Shaping a nanobody against a DUF493 protein

This site on a DUF493 domain-containing protein from Bacteroidota posed a mixed chemical problem. Greasy side chains from its helices and strands lay among lysines, glutamates and polar backbone groups, so a binder had to cover the nonpolar surface without leaving buried polar atoms unpaired.

The target sequence: MEDLEALLGRLREKLSEQSWPDVYFFKFIVPTDNEKIGMIYAMFDDSADIQMHESKSNKYTSVSIKTVMIDVESILDIYRKASKIEGIISL

The starting nanobody: QVQLVESGGGLVQPGGSLRLSCAASGFTFSSHGLSWVRQAPGEGFEWVSSISSGGTTKDGDSAKGRFTTSRDDAKNTLYLQMSNLQPEDTGVYYCATNVNALGLLFLESWGQGTQVTVSS

Computed backbone of the complex, before any changes:
């Protein structure tokens, strides 16, 4: 948690340089696993545009999410939820 | 200001080799992990490899057995040595800084990328 909130603090500073609401792009890579993919879907409502690509070996899934975010804190909350998914990489 | 600049991309024939470089500035390079990521046209990002501040590497599927990731902390430079390149390796290659935040590996700062094209 210590390192996560330090990261999120830096991200808050960068994101506060623009106006919200606005479109935000999340990009995650996870080990291919129906449970992990389901957890990502559960973080967003049905208005989000979610595109997935599996790696050639099917060991990893790249997930791109385009969605409107209402404020900086809602974006940071997505990253907090993502941190609970084992093996997740955020691009 | 953190800056990362990739170079070394180009056109190469199948089976060929390239060495990519990522020149870093604006932060303490030796204290940060780094990653290589690539993107082919019309595809999502693919994680290629990561290297810790201590020099320990992890490789994604594409890198296993063919690519070697290394760092030179004296030169603030990350390297990707690629061998036996195939058309499927075509794409833009990016370097990025890692933040390992309790279960989240976040690629915080990114370079602009260098194009690698593998074609006969």

Every structure and every effect on binding here was computed, not measured. Residues are numbered sequentially along each chain, not by an antibody scheme. Each design was made from the template, meaning the best design up to that point.

1. The first design made L102H and L107G in the binder's CDR3 loop. L102 had touched target M1, while L107 had rested on target L91 and shared a backbone hydrogen bond with target S90. The changes left the predicted hold far looser than the template's. H102 bonded to the backbone of target G87, but G107 kept no steady contact and the binder shifted. Glycine may have been too small and flexible to secure that stretch.

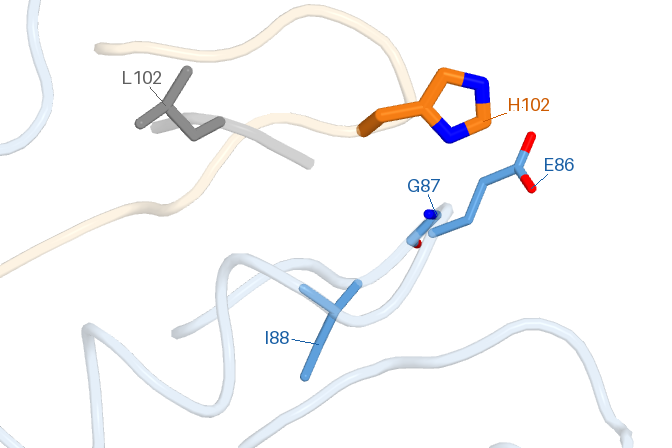
L102H near target E86, G87 and I88, with the old binder laid onto the new pose, the old side chain gray, the new one orange and target residues blue. Dashes in these pictures mark polar contacts in a single prediction; the text goes by what most predictions agree on, which may be fewer bonds.

2. Next came H32Y in CDR1 and N100G in CDR3, where neither old residue had a steady target contact. Swapping them in made a weaker predicted binder. The new residues made no steady contact either, while the binder's framework residue D61 lost its hydrogen bond to target S57. The local contacts did not explain the loss.

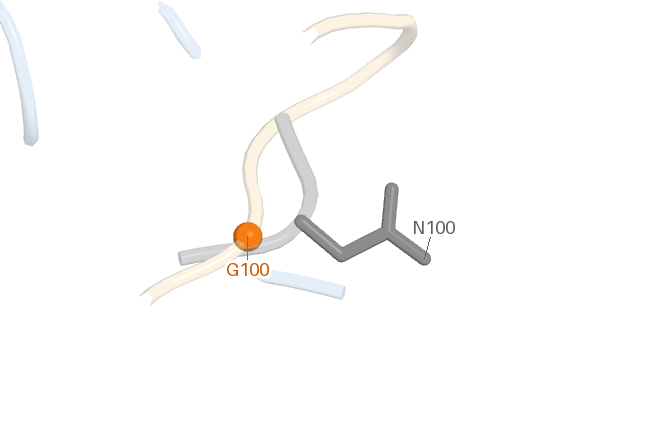
N100G, with no target residue close enough to draw.

3. L105R and L107I replaced two CDR3 leucines that lay on target I89 and L91, respectively, and bonded to the backbone of target S90. The computed verdict was that they hurt binding badly. The binder could not be placed reliably. A charged arginine beside a greasy isoleucine was a plausible cause, although L107I could have contributed.

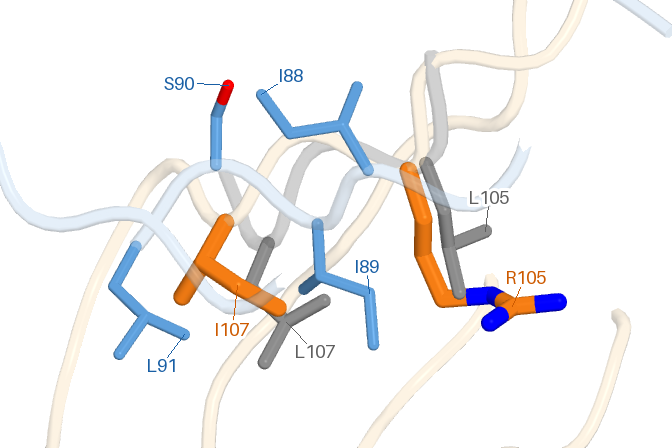
L105R and L107I beside target I88, I89, S90 and L91.

4. L105F came with E108T, also in CDR3. L105 had paired with the backbones of target I88 and S90, and E108 had formed a salt bridge with target R10. The changes seemed to hurt predicted binding severely. F105 still touched target I89 but lost the bond to I88, and T108 had no steady partner. The bulkier ring and the missing charge may both have mattered.

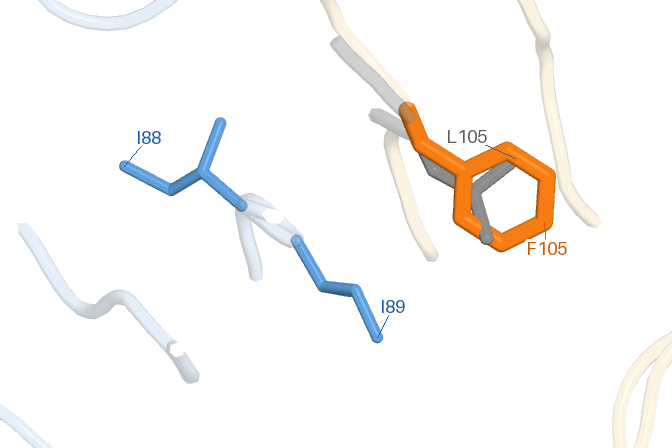
L105F beside target I88 and I89.

5. This design combined N100V, L104F and L107F in CDR3. N100 had lacked a steady partner, L104 had touched target S83, and L107 had met target S90 and L91. Binding-wise, the variant was predicted to be impaired. Yet V100 gained a backbone bond to target E2, F104 spread across target residues including L4, L7, Y79 and I88, and F107 added target I89. These richer contacts did not explain the result.

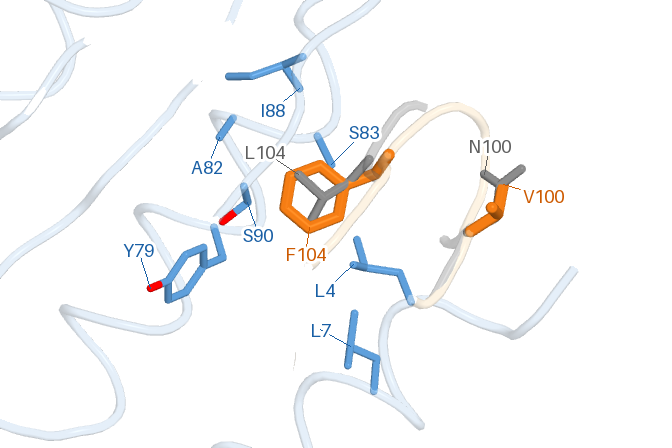
L104F and N100V with target residues including L4, L7, Y79 and S83.

6. T57V changed a CDR2 residue with no steady contact, and V99T a CDR3 residue resting on target L7. My read of the prediction was a probable gain in affinity, and this design became the template. V57 still had no steady partner, T99 stayed on target L7, and binder A101 now reached L7 too. Threonine's valine-like shape probably preserved the packing, but neither change could be credited alone.

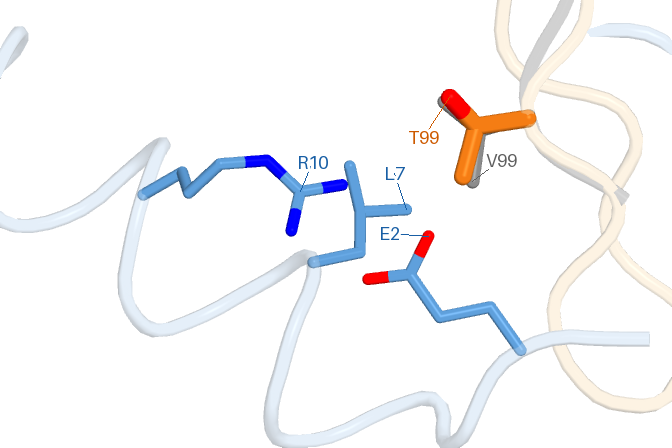
V99T near target E2, L7 and R10.

7. N100R, L104P and L107M followed. In the new template, N100 met target M1 and E2, L104 touched target Y79 and S83, and L107 still met target S90 and L91. The changes left the modelled hold far looser, and no dependable arrangement emerged. Proline, which restricts the backbone and lacks an amide hydrogen, may have distorted the loop.

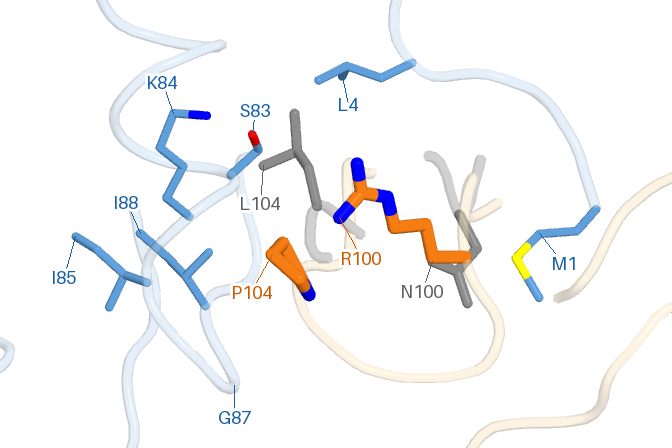
L104P and N100R with target residues including M1, L4, S83 and I88.

8. A101N and L105H replaced an alanine against target L4 and L7 and the leucine over target I89. Swapping them in gave a far weaker predicted binder, whose position on the target was uncertain. Both put polar groups where nonpolar surfaces had met, which probably made them costly to bury.

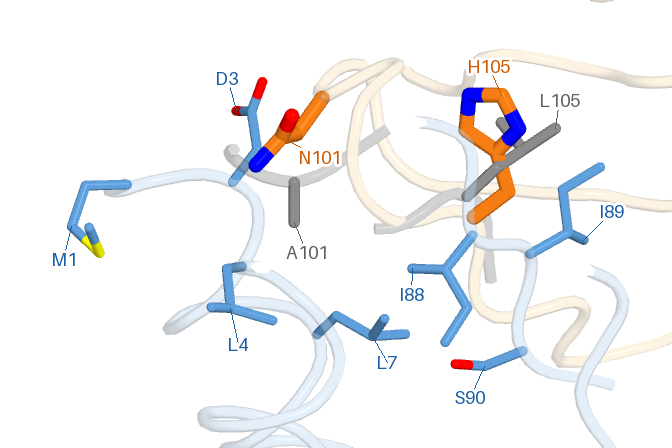
L105H and A101N with target residues including L4, L7, I88 and I89.

9. T99I and E108D altered the binder's partners for target L7 and R10, respectively. The computed call was that they hurt binding greatly. I99 still lay on target L7, but D108 lost the salt bridge, and the framework contacts rearranged. Aspartate kept the charge but, being one carbon shorter, perhaps could not reach.

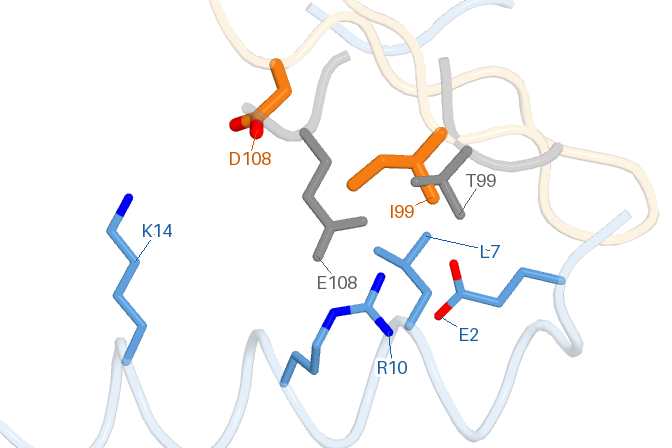
T99I and E108D near target E2, L7, R10 and K14.

10. G103E and F106L came together in CDR3. G103 had grazed target S83, I85 and I88, while F106 had nestled among target L7, L11, Y79 and S90. The changes seemed to do predicted binding considerable harm. E103 touched target S83, and L106 lost target L11 and Y79. Leucine probably underfilled the ring's space, and the loop may also have needed its glycine.

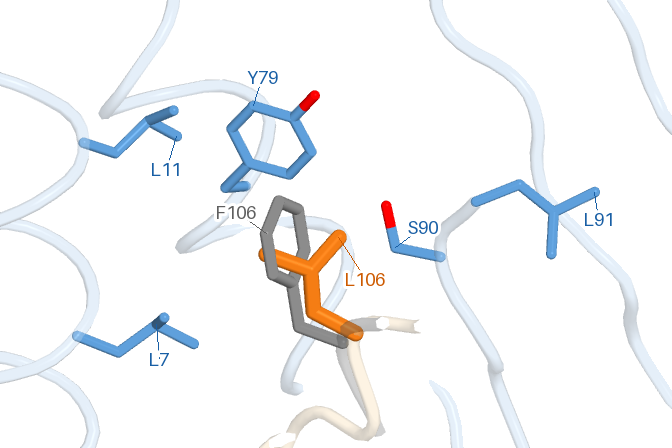
F106L among target L7, L11, Y79, S90 and L91.

11. This design carried N100Q, L102F and L107V. N100 had met target M1 and E2, L102 had only brushed target M1, E2, L4 and S83, and L107 had engaged target S90 and L91. Binding-wise, it was predicted to be improved, and it became the template. Q100 kept the old contacts, F102 leaned on target L4, and V107 added packing against target S90. Binder G103 gained backbone bonds to target S83, G87 and I88, suggesting that the changes together had seated the loop better.

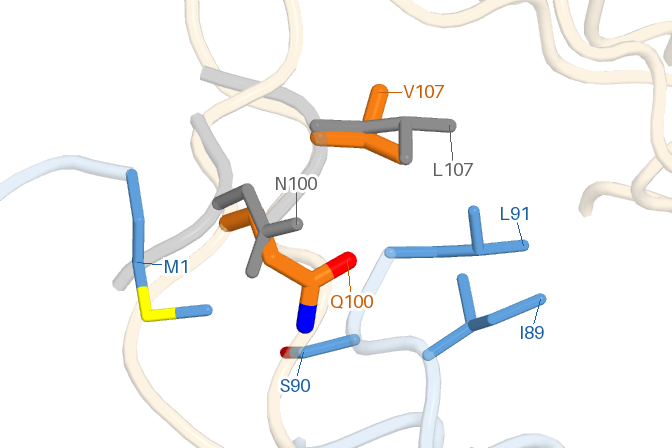
L107V and N100Q with target M1, I89, S90 and L91.

12. D59N in CDR2 joined Q100R and A101G. Binder D59 had grazed target Y60, Q100 had met target M1 and E2, and A101 had touched target L4. I read the prediction as a probable large loss in affinity. No trustworthy placement remained to explain it, though glycine at 101 could have removed a small hydrophobic contact and loosened the loop.

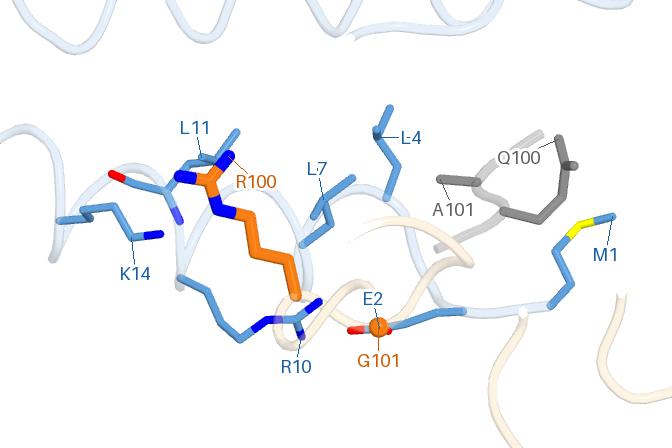
Q100R and A101G, laid onto the earlier design's pose, with target residues including M1, E2, L4 and L7.

13. G103A, L104R and V107I came next. G103 had bonded to the backbones of target S83, G87 and I88, L104 had touched target S83 and I88, and V107 had lain along target S90 and L91. The changes left the expected hold far looser, with no reliable bound arrangement. A methyl at 103 may have strained the loop, and arginine probably suited target I88 poorly.

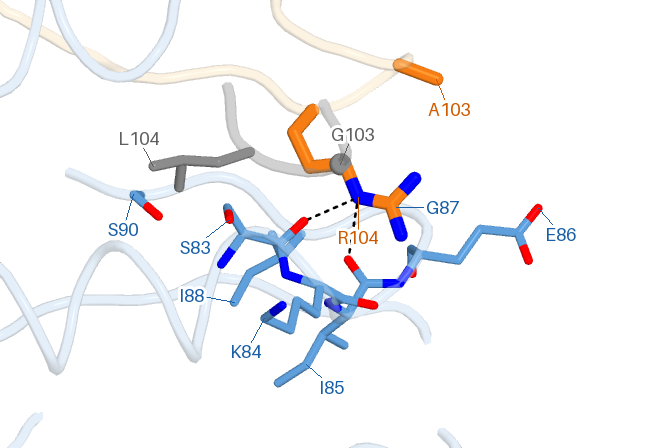
L104R and G103A with target residues including S83, G87 and I88.

14. D59G and Q100N shortened the binder residues that brushed target Y60 and met target M1 and E2, respectively. Swapping them in produced a far weaker predicted binder. Both positions kept those contacts, but binder V37, T99 and F102 lost their packing on target L91, L7 and L4, in that order. The damage therefore looked indirect, and either change could have caused it.

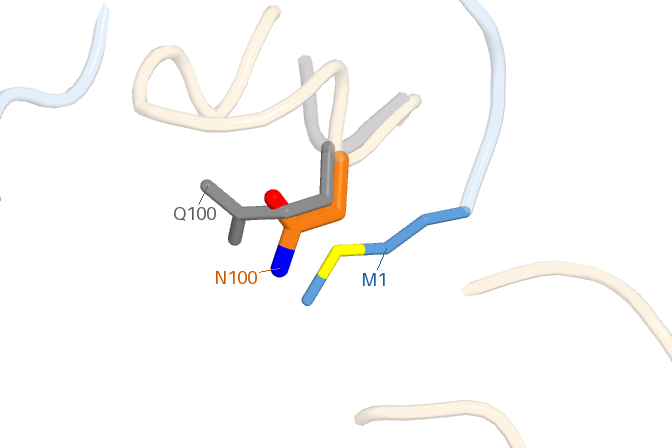
Q100N beside target M1.

15. Q100R and F102L replaced the glutamine at target M1 and E2 and the ring on target L4. The computed verdict was that they seemed to help binding, and both passed into the template. R100 preserved the packing and backbone bond, while L102 touched target S83. Arginine might have suited the target's acidic N-terminus, although no salt bridge appeared. Its presence here suggested that the accompanying changes had mattered in designs 7 and 12.

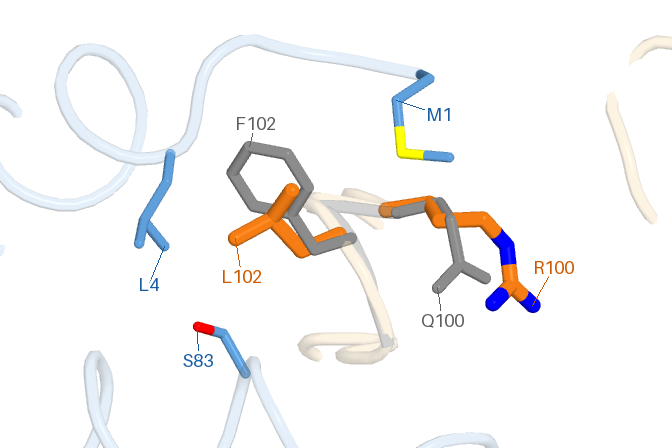
F102L and Q100R near target M1, L4 and S83.

16. G103P, L104F and E108K changed the glycine bonded to the target backbone, the leucine on target S83 and I88, and the glutamate paired with target R10. They seemed to hurt predicted binding severely, and the binder's placement became uncertain. Proline could not donate a backbone hydrogen bond, and lysine would probably have repelled target R10.

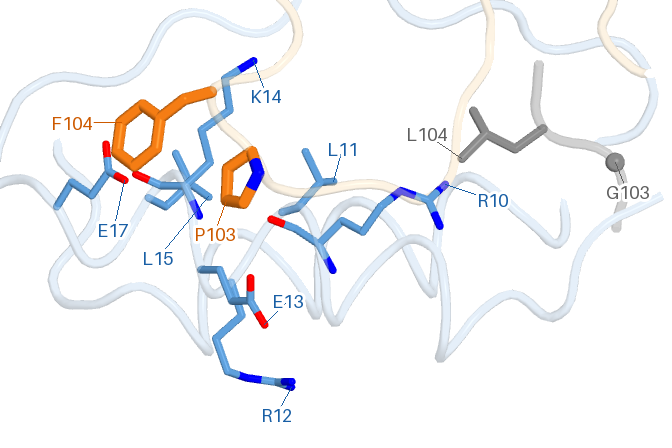
G103P and L104F, laid onto the earlier design's pose, with target residues including R10, L11 and K14.

17. R100F and G103D replaced the arginine at target M1 and E2 and the glycine bonded to target S83, G87 and I88. Binding-wise, the variant was predicted to be greatly impaired, with no convincing bound position. Aspartate may have crowded a close approach between backbones, though the phenylalanine's share was unknown.

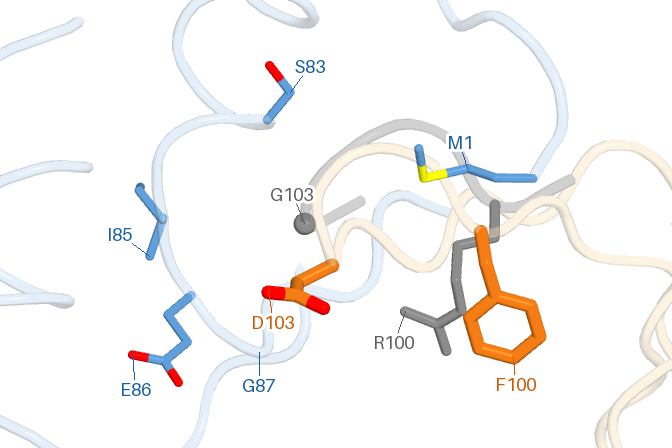
G103D and R100F with target M1, S83, I85, E86 and G87.

18. L104V and L105K altered neighbouring leucines, the first on target S83 and I88 and the second on target I89. My read of the prediction was a probable steep loss in affinity. The complex could not be modelled with confidence. Valine shortened a packing side chain, and lysine probably brought an unwelcome charge to a greasy patch.

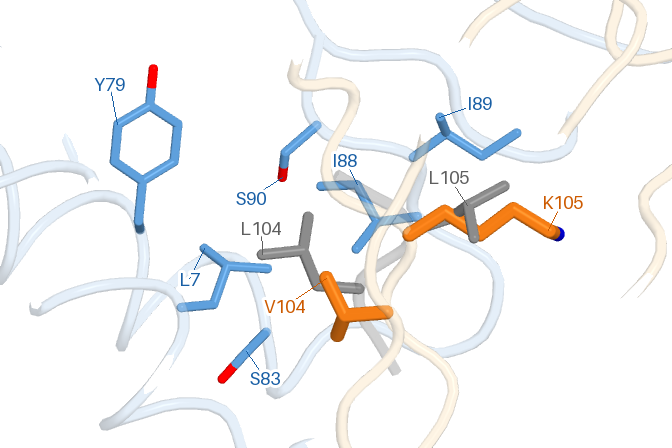
L104V and L105K with target residues including S83, I88, I89 and S90.

The best overall was design 15, predicted to bind far better than the start. It carried T57V, V99T, N100R and L107V, with position 102 back at leucine.

Its sequence: QVQLVESGGGLVQPGGSLRLSCAASGFTFSSHGLSWVRQAPGEGFEWVSSISSGGTVKDGDSAKGRFTTSRDDAKNTLYLQMSNLQPEDTGVYYCATNTRALGLLFVESWGQGTQVTVSS

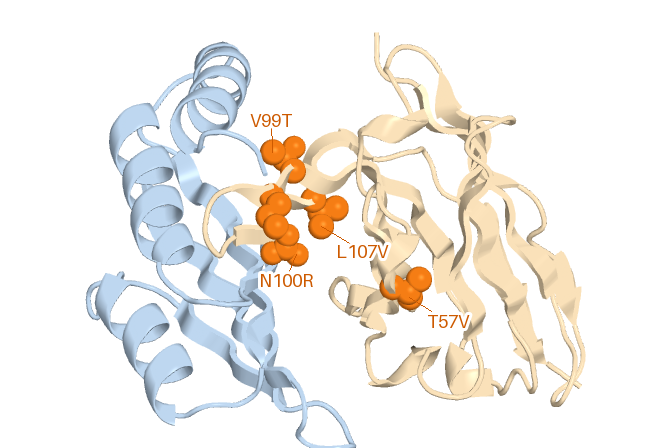
The final complex, with the target pale blue, the binder pale orange and side chains that differ from the start as orange spheres.

Because changes always came in groups, the preferences at single positions remained inferences. The predictions favored a CDR3 that paired its backbone with the target's, through binder G103, L105 and V107 against target S83, G87, I88 and S90, and binder R100 against target E2. Around those bonds they favored glycine at 103, leucines at 104 and 105, and a compact hydrophobic residue at 107. They also favored an aromatic ring at 106 against target L7, L11 and Y79, and a glutamate at 108 long enough to reach target R10.

Small side chains at binder 99 and 101 covered target L7 and L4, while 100 accepted long polar residues and 102 either leucine or phenylalanine. The framework was never varied, but its V37, W47 and W110 covered target I29, Y60, I89 and L91, and its D61 bonded to the target loop from S55 to S57.

The predictions disfavored designs that replaced binder G103, put polar or charged groups at 105, introduced proline or extra glycine into CDR3, shrank F106, or shortened, neutralized or reversed the acid at 108. Adding bulky rings at 104 and 107 brought more contacts without better predicted binding.